The binder covers a mostly helical surface on the C-terminal part of a DUF2513 domain-containing protein from Hyphomicrobiales. The patch is hydrophobic toward the end of the chain and bordered elsewhere by polar and charged side chains, several of them acidic. All structures here are computed, and each outcome is a prediction of how binding changes rather than a measurement.

Target sequence: MLPNPVDVAIRVARVKVSHLEGREDDMKRDMEVVRKVLKAIQDRADAKPVYLEIDGIEDDVVALHVALLHEAGYIRGIAFTTLSDQFARIAVQDLTWQGHEFAGALLTDDGTWQKVKTAFGPEKLATAPLKMIENVTTQALTAWAIKQIGL

Starting binder: SLERAIERLMRGFSRAERRSFRNIFRRLIRAVREAGIRLSERLILSLAEAARRLVLKQRERAARERGGGRHGRRAQ

This is the structural model for those sequences.
Amino acid sequence: MLPNPVDVAIRVARVKVSHLEGREDDMKRDMEVVRKVLKAIQDRADAKPVYLEIDGIEDDVVALHVALLHEAGYIRGIAFTTLSDQFARIAVQDLTWQGHEFAGALLTDDGTWQKVKTAFGPEKLATAPLKMIENVTTQALTAWAIKQIGL
Amino acid sequence: SLERAIERLMRGFSRAERRSFRNIFRRLIRAVREAGIRLSERLILSLAEAARRLVLKQRERAARERGGGRHGRRAQ
């Protein structure tokens, strides 16, 4: 019996992710917050610089994730730093070209996303390169689509 | 461009293989759209690459069946 193609793609990616394990940064990245930040920016009607707010998420948590995505080159915005801030506050404008591609992959259906989360596990999901997560999600969704058409 | 990248994936295909590629690719796109999933360029290209792999698998299967369709000594 052949394994599910989605499971195979996720298993291959887990081998690659384990190789990258070893990032010691104590920053706490939460990919659920990343997805919500990307969605919120994507849904904006204009690119007027604003400090992004997301219902149900503390402002410092949102600001931290915006800063991470801005550093990764996915968000266009204006950085403001004061002497009292622990990290730059970014007035978000919009997604960069790379940000649009990343969001397009990462903002997949909940079922596919749950499979990706399960395959990485919480520690690796928090530390894996963002590009690796994008690739695994795209591959998982492709395998799902193949299954839907019976091939 | 995306269109050129997809056209390159069909390079070397017969007319029948191009028809099969386009049929599979459209079906994959439809499945994703009907699920309400946004189609990024990366996802579209990934689906096209999958369609190419499926066409090549069909080619390989057809070649095995043509070779295997010849009756050997067990068939008398």

The binder has 76 residues, so any higher number belongs to the target, and lower numbers are the binder's unless I say otherwise. At the start, its second helix lays I24, L28 and A35 along the target's W144 to L151. A loop carrying I37 and S40 leads into the third helix, which runs past E101, E134, L141 and T142. Each mutant is made from, and compared with, the best design so far, which I'll call the working design.

S40->T is predicted to improve binding. The loop serine touches only the target's G104, while threonine keeps that contact and also reaches E101. Its extra methyl group probably fills a little space against the target helix without giving up the hydroxyl. Binder I37 loses touch with D109, but the edit is a net gain and goes into the working design.

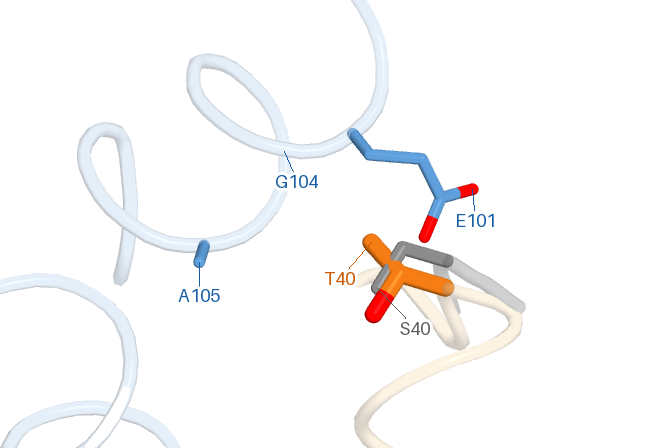
S40->T beside target E101, G104 and A105, with the old side chain in gray, the new one in orange and the target's residues in blue. Each close-up shows one of several predicted models, with close polar atoms joined by dashes; a bond that most other predictions lack is treated as absent in the text.

With I24->L, predicted binding is about the same. Isoleucine in the second helix rests on L151, the target's terminal residue, whereas leucine only grazes I149 and L151. The looser fit has no evident cost, and I24 stays.

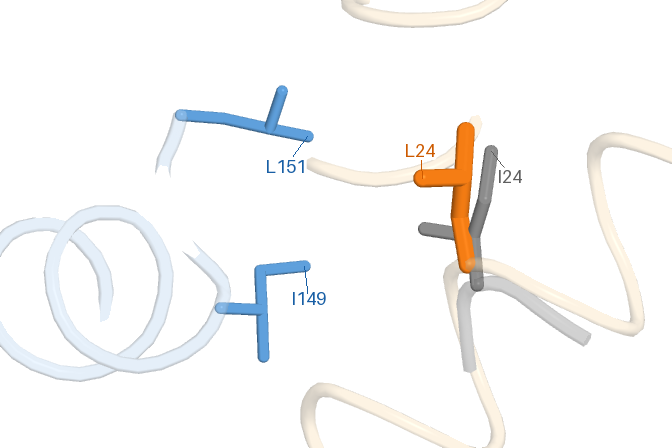
I24->L near target I149 and L151.

S46->L sends computed binding sharply down. The serine, in the third helix, hydrogen-bonds to the target's T142, and leucine trades that for packing on T138. Elsewhere, binder I37 shifts from W144 to T108, T40 leaves G104, and E41 loses a backbone hydrogen bond to E101. Leucine may sit poorly among these threonines and disturb the neighboring loop. The working design keeps serine.

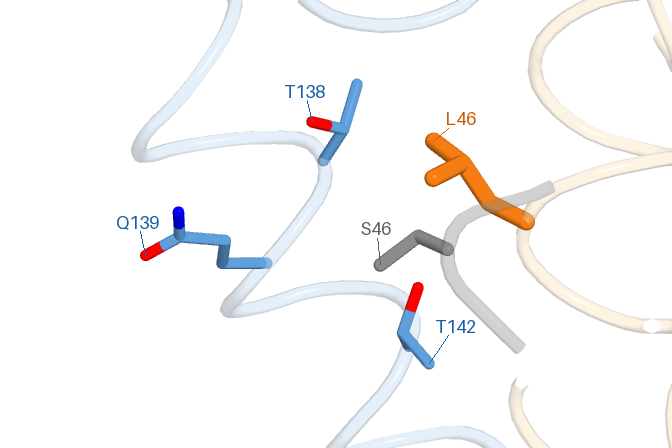
S46->L with target T138, Q139 and T142.

A31->E + V32->W + I37->P + R42->E is a far poorer predicted binder, with no reliable bound arrangement, and is dropped. In the working design, A31 touches the target's Q148, V32 skims W144 and A145, I37 rests on L141 and W144, and R42 forms a salt bridge with E134. Glutamate at 42 would face the acidic E101 and E134, tryptophan adds considerable bulk, and proline constrains the loop. Any of these could be responsible.

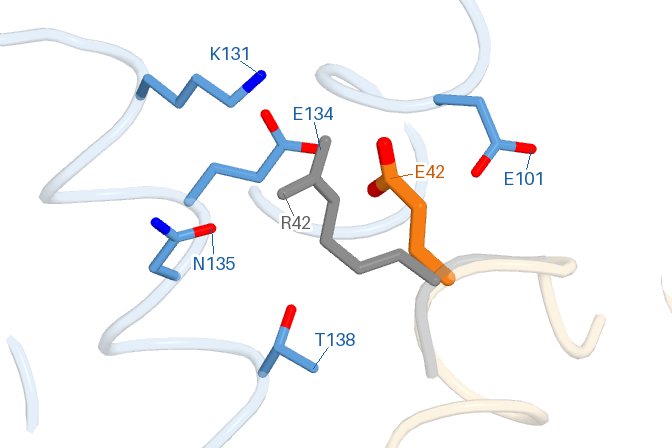
R42->E, laid onto the earlier design's pose, with target E101, K131, E134, N135 and T138.

For A35->R + I37->V + L43->I + S46->H, computed binding goes up. Arginine keeps alanine's contact with the target's W144 and adds a salt bridge to D109, a sensible use of a long chain with a charged tip. V37 gives up W144 but still meets L141, and I43 rests on L141 as leucine did. Binder A31 and V32 settle onto W144 and L141 respectively, R38 reaches the target's Q42, and T40 loses G104.

Histidine at 46 exchanges the T142 hydrogen bond for packing on T138, just as leucine did, so losing that bond is not always prohibitive. The salt bridge is an appealing explanation for the gain, but no edit is isolated here. All four are carried forward.

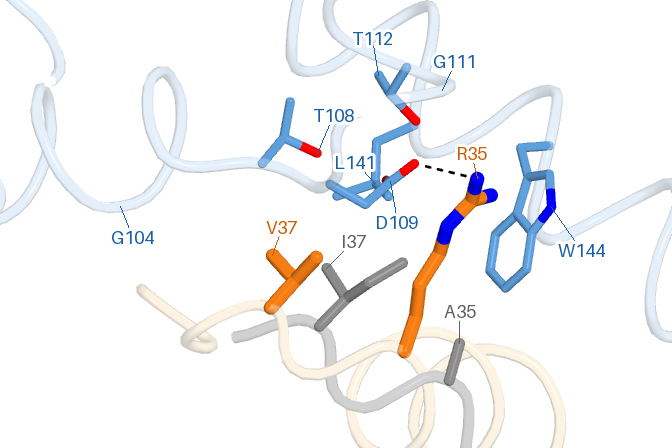
I37->V and A35->R, with target residues including T108, D109, L141 and W144.

L54->K leaves predicted binding essentially unchanged. Lysine's hydrocarbon stem lies on the target's I146 and L151 much as leucine does, and it adds a hydrogen bond to the backbone of L151. That bond may be too exposed to water to count for much. Leucine is retained.

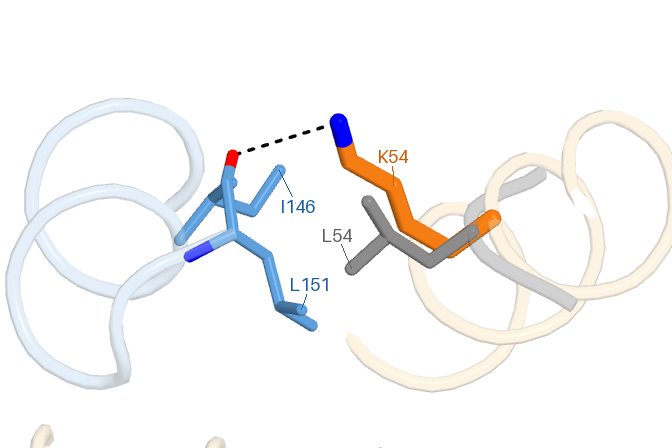
L54->K against target I146 and L151.

L54->M is neither a better nor a poorer predicted binder. Methionine covers the same target residues, I146 and L151, suggesting that this end of the third helix accepts several shapes with enough nonpolar reach. The working design is unchanged.

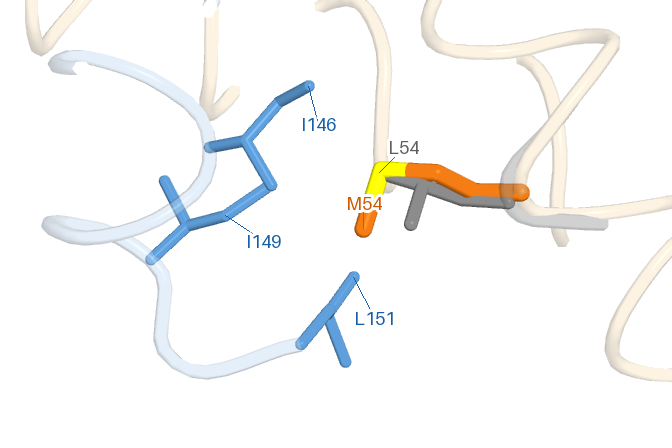
L54->M with target I146, I149 and L151.

Computed binding holds level with L47->N. Like leucine, asparagine lies against the target's T142, and its amide also hydrogen-bonds to it. Binder H46 gains packing and a hydrogen bond there too, A31 picks up A145, and R38 loses the target's Q42. The new bonds may only repay the cost of taking polar groups out of water. Leucine stays.

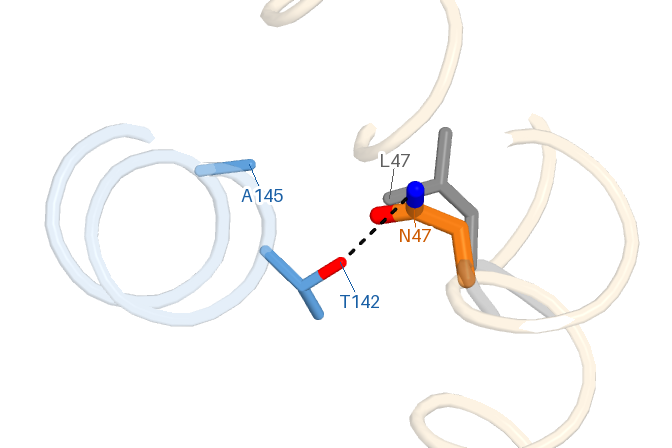
L47->N next to target T142 and A145.

Predicted binding is weaker for I24->L + R35->Q + V37->I + L54->A, which is set aside. L24 and I37 keep their predecessors' partners, L151 and L141. Glutamine at 35 still lies on W144 but loses the salt bridge to D109, and alanine at 54 leaves I146 and hardly reaches L151, although binder A50 now meets I146. The lost charge pair and the shortened side chain are both plausible causes.

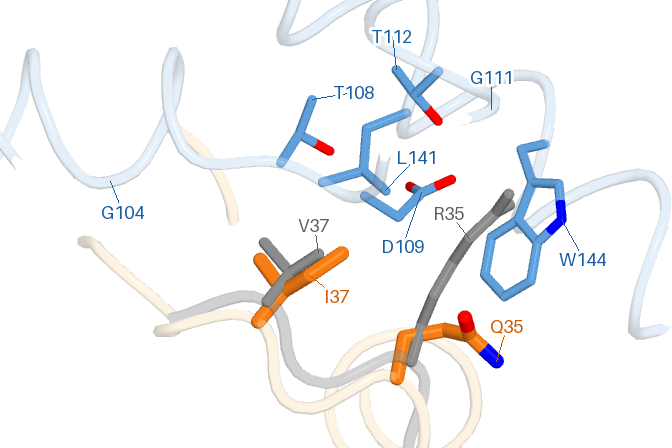
V37->I and R35->Q, with target residues including T108, D109, L141 and W144.

R35->D + R38->L + E41->Y + I43->F is predicted to impair binding greatly. Aspartate puts a negative charge beside the target's D109, where arginine had a salt bridge. L38 leaves the target's Q42 and only brushes G104 and T108, while Y41 makes scant contact with W97, on which glutamate rested. Phenylalanine at 43 spreads from L141 onto T138, as binder V32 and V37 come off L141 and A31 comes off W144. Repulsion and crowding could both contribute, and none of these edits is kept.

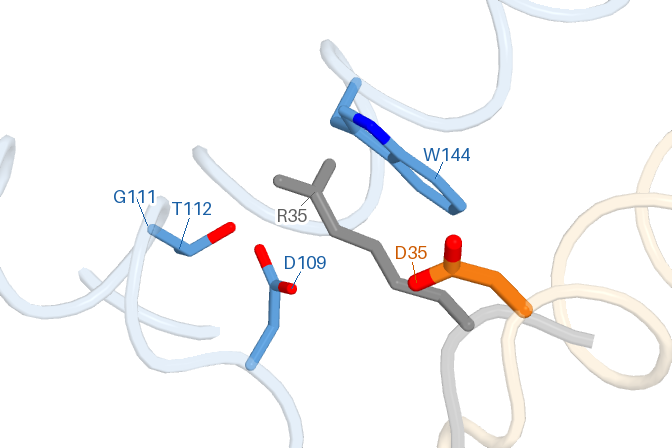
R35->D with target D109, G111, T112 and W144.

I24->L, made on the current working design, again has no appreciable effect on computed binding. As before, isoleucine's packing on the target's L151 gives way to glancing contact with I149 and L151. Isoleucine remains.

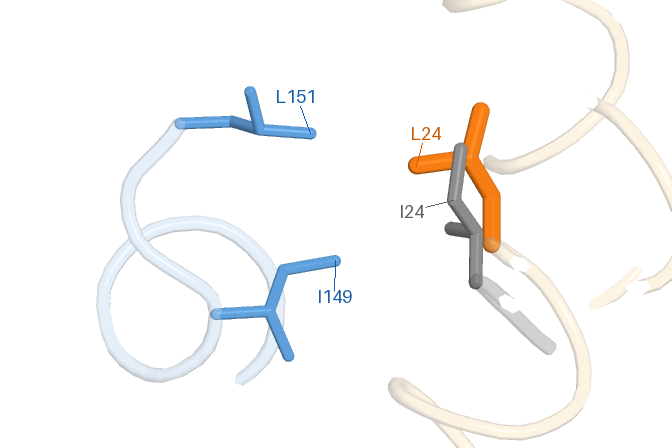
I24->L beside target I149 and L151.

With R27->K, predicted binding stays where it is. Arginine in the second helix lies against the target's I149 and hydrogen-bonds to its backbone, while lysine keeps only the packing. That bond therefore seems dispensable, though with nothing gained, R27 stays.

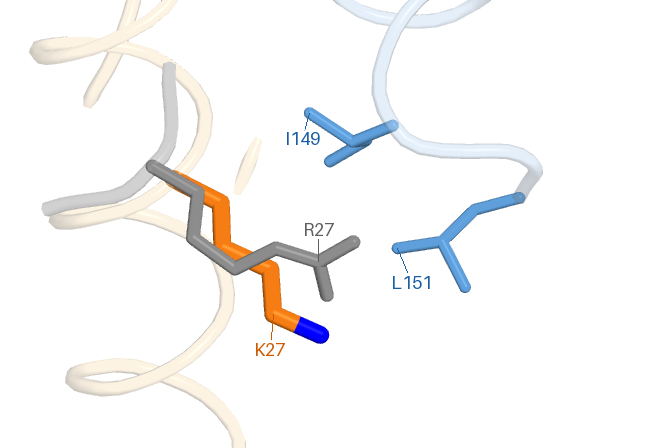
R27->K near target I149 and L151.

S20->R + E41->H + R42->N + L47->N is a better predicted binder. Position 20 has no consistent target contact before or after. Histidine at 41 keeps the packing on W97, removes a negative charge from beside E101, and hydrogen-bonds to E101 through the backbone. Asparagine at 42 gives up the salt bridge to E134 but hydrogen-bonds to both E101 and E134, and it no longer holds a positive charge near K131. N47 adds its hydrogen bond to T142, while binder A31 gains A145 and T40 regains G104.

Since L47->N was neutral alone, relief of the like-charge pairings at 41 and 42 is a reasonable guess at the cause, though the edits may depend on one another. This mutant becomes the working design.

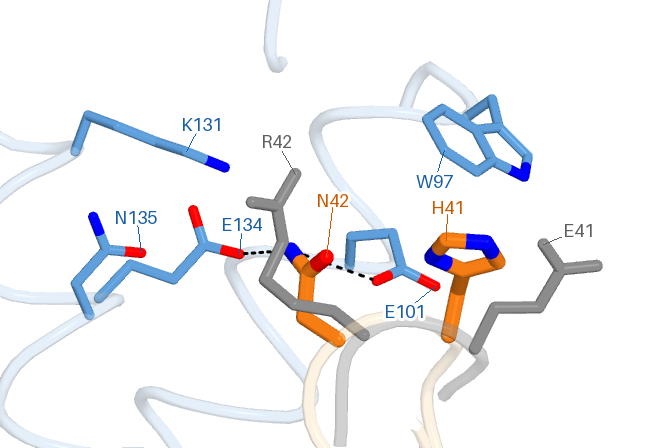
R42->N and E41->H among target W97, E101, K131, E134 and N135.

Computed binding goes down steeply with R35->Q + V37->I + N42->R + H46->K. Glutamine again forfeits the salt bridge to the target's D109, and I37 touches T108 as well as L141. Arginine at 42 recovers the E134 salt bridge but replaces asparagine's side-chain hydrogen bonds and sits near K131 again. Lysine at 46 rests on T138 as histidine did. Binder N47 loses its bond to T142, and A31 and T40 lose A145 and G104. The damage may be spread over several sites, and the mutant is discarded.

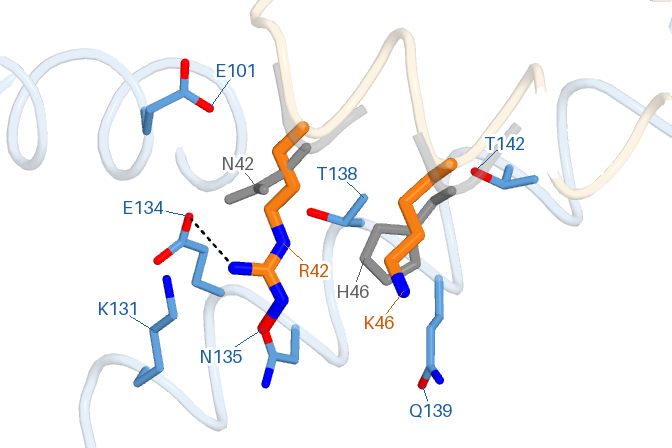
N42->R and H46->K, with target residues including E101, K131, E134 and T138.

A50->L makes predicted binding much weaker. Alanine, in the third helix, only just reaches the target's T142 and I146, and leucine presses on both. That looks like filling a gap, but binder N47 loses contact with T142 and L54 comes off L151. The larger side chain probably props the helix away from the target, so alanine is kept.

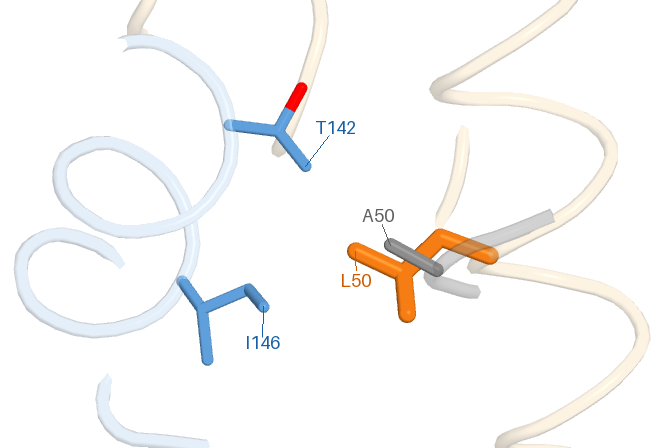
A50->L facing target T142 and I146.

N47->R is predicted to impair binding severely, and no dependable complex emerges. Asparagine fits against the target's T142 and hydrogen-bonds to it, and leucine did about as well in an earlier design. Arginine is probably too long, or its charge too costly to bury, in a spot that accepts either of those compact, uncharged residues. N47 stays.

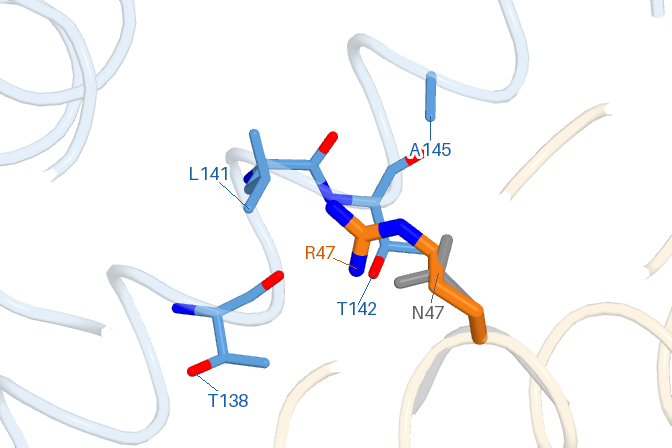
N47->R, laid onto the earlier design's pose, with target T138, L141, T142 and A145.

R35->D + T40->I + H41->P + L54->K is a much poorer predicted binder, and its placement on the target is too uncertain to read new contacts from. Aspartate would face D109 with a like charge. Isoleucine removes the hydroxyl from a residue lying on E101 and G104, and proline lacks the backbone NH that H41 may use to bond to E101. L54->K was tolerated alone, which points toward the other edits without singling one out. None is carried forward.

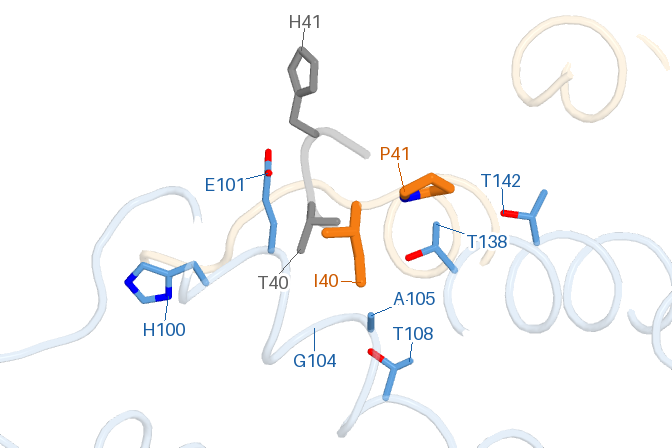
T40->I and H41->P, with target residues including E101, G104, A105 and T108.

I24->V makes no real difference to predicted binding. Valine is shorter than isoleucine but still rests on the target's L151, consistent with this position's tolerance of leucine. The working design keeps I24.

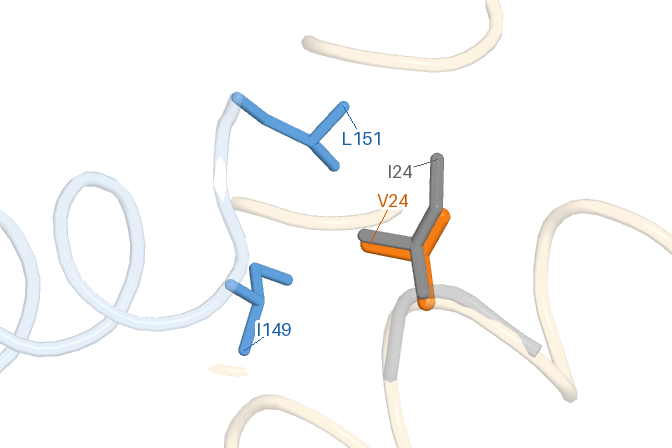
I24->V with target I149 and L151.

V37->T lowers computed binding. Both residues sit on the target's L141 and have nearly the same shape, so the contacts alone don't explain the drop. Threonine replaces a methyl with a hydroxyl, which likely pays a price for lying against a hydrophobic side chain. Valine is retained.

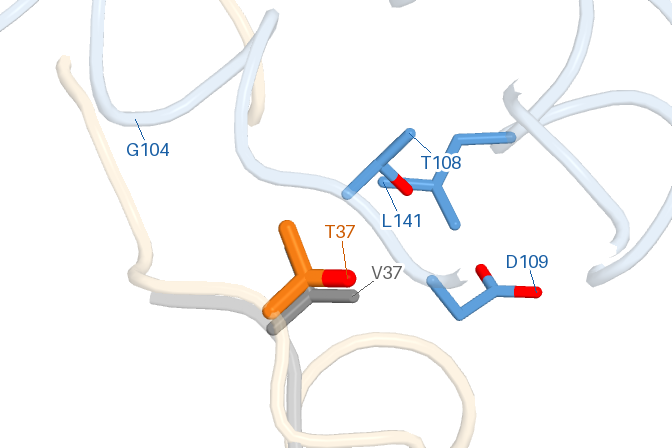
V37->T with target G104, T108, D109 and L141.

The best design overall is the working design carrying S20->R + A35->R + I37->V + S40->T + E41->H + R42->N + L43->I + S46->H + L47->N. Its predicted binding is far stronger than that of the starting binder, and its interface is modelled with confidence.

Final binder: SLERAIERLMRGFSRAERRRFRNIFRRLIRAVRERGVRLTHNIILHNAEAARRLVLKQRERAARERGGGRHGRRAQ

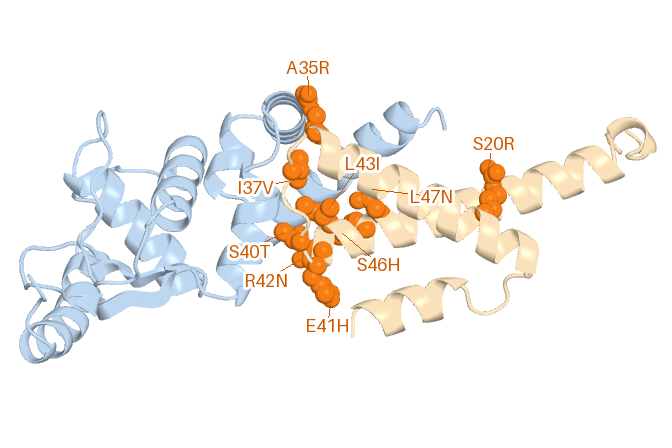
The whole final complex, with the target in pale blue, the binder in pale orange and the side chains that differ from the start as orange spheres.

For this target, the predictions favor nonpolar cover over its C-terminal helix. Binder V32, V37 and I43 gather around L141, A31 meets W144 and A145, and L28 lies on A145, I146 and I149. Position 37 does better with valine than with its polar look-alike, while the roles of 28, 31, 32 and 43 are read mainly from the models. The edge near L151 is forgiving: 24 accepts isoleucine, leucine or valine, 27 arginine or lysine, and 54 leucine, methionine or lysine.

Along the acidic border, the predictions favor threonine at 40, arginine at 35 to pair with D109, and histidine at 41 and asparagine at 42 to hydrogen-bond around E101 and E134. Histidine at 46 is accommodated on T138. Of these, only the threonine has support from a single edit. Opposite T142, they favor a compact, uncharged residue at 47 and a small one at 50. Avoid leucine at 46 or 50 and arginine at 47, each of which sharply weakens predicted binding on its own. Acidic residues at 35 or 42 and prolines at 37 or 41 also look unfavorable, though they appear only alongside other edits.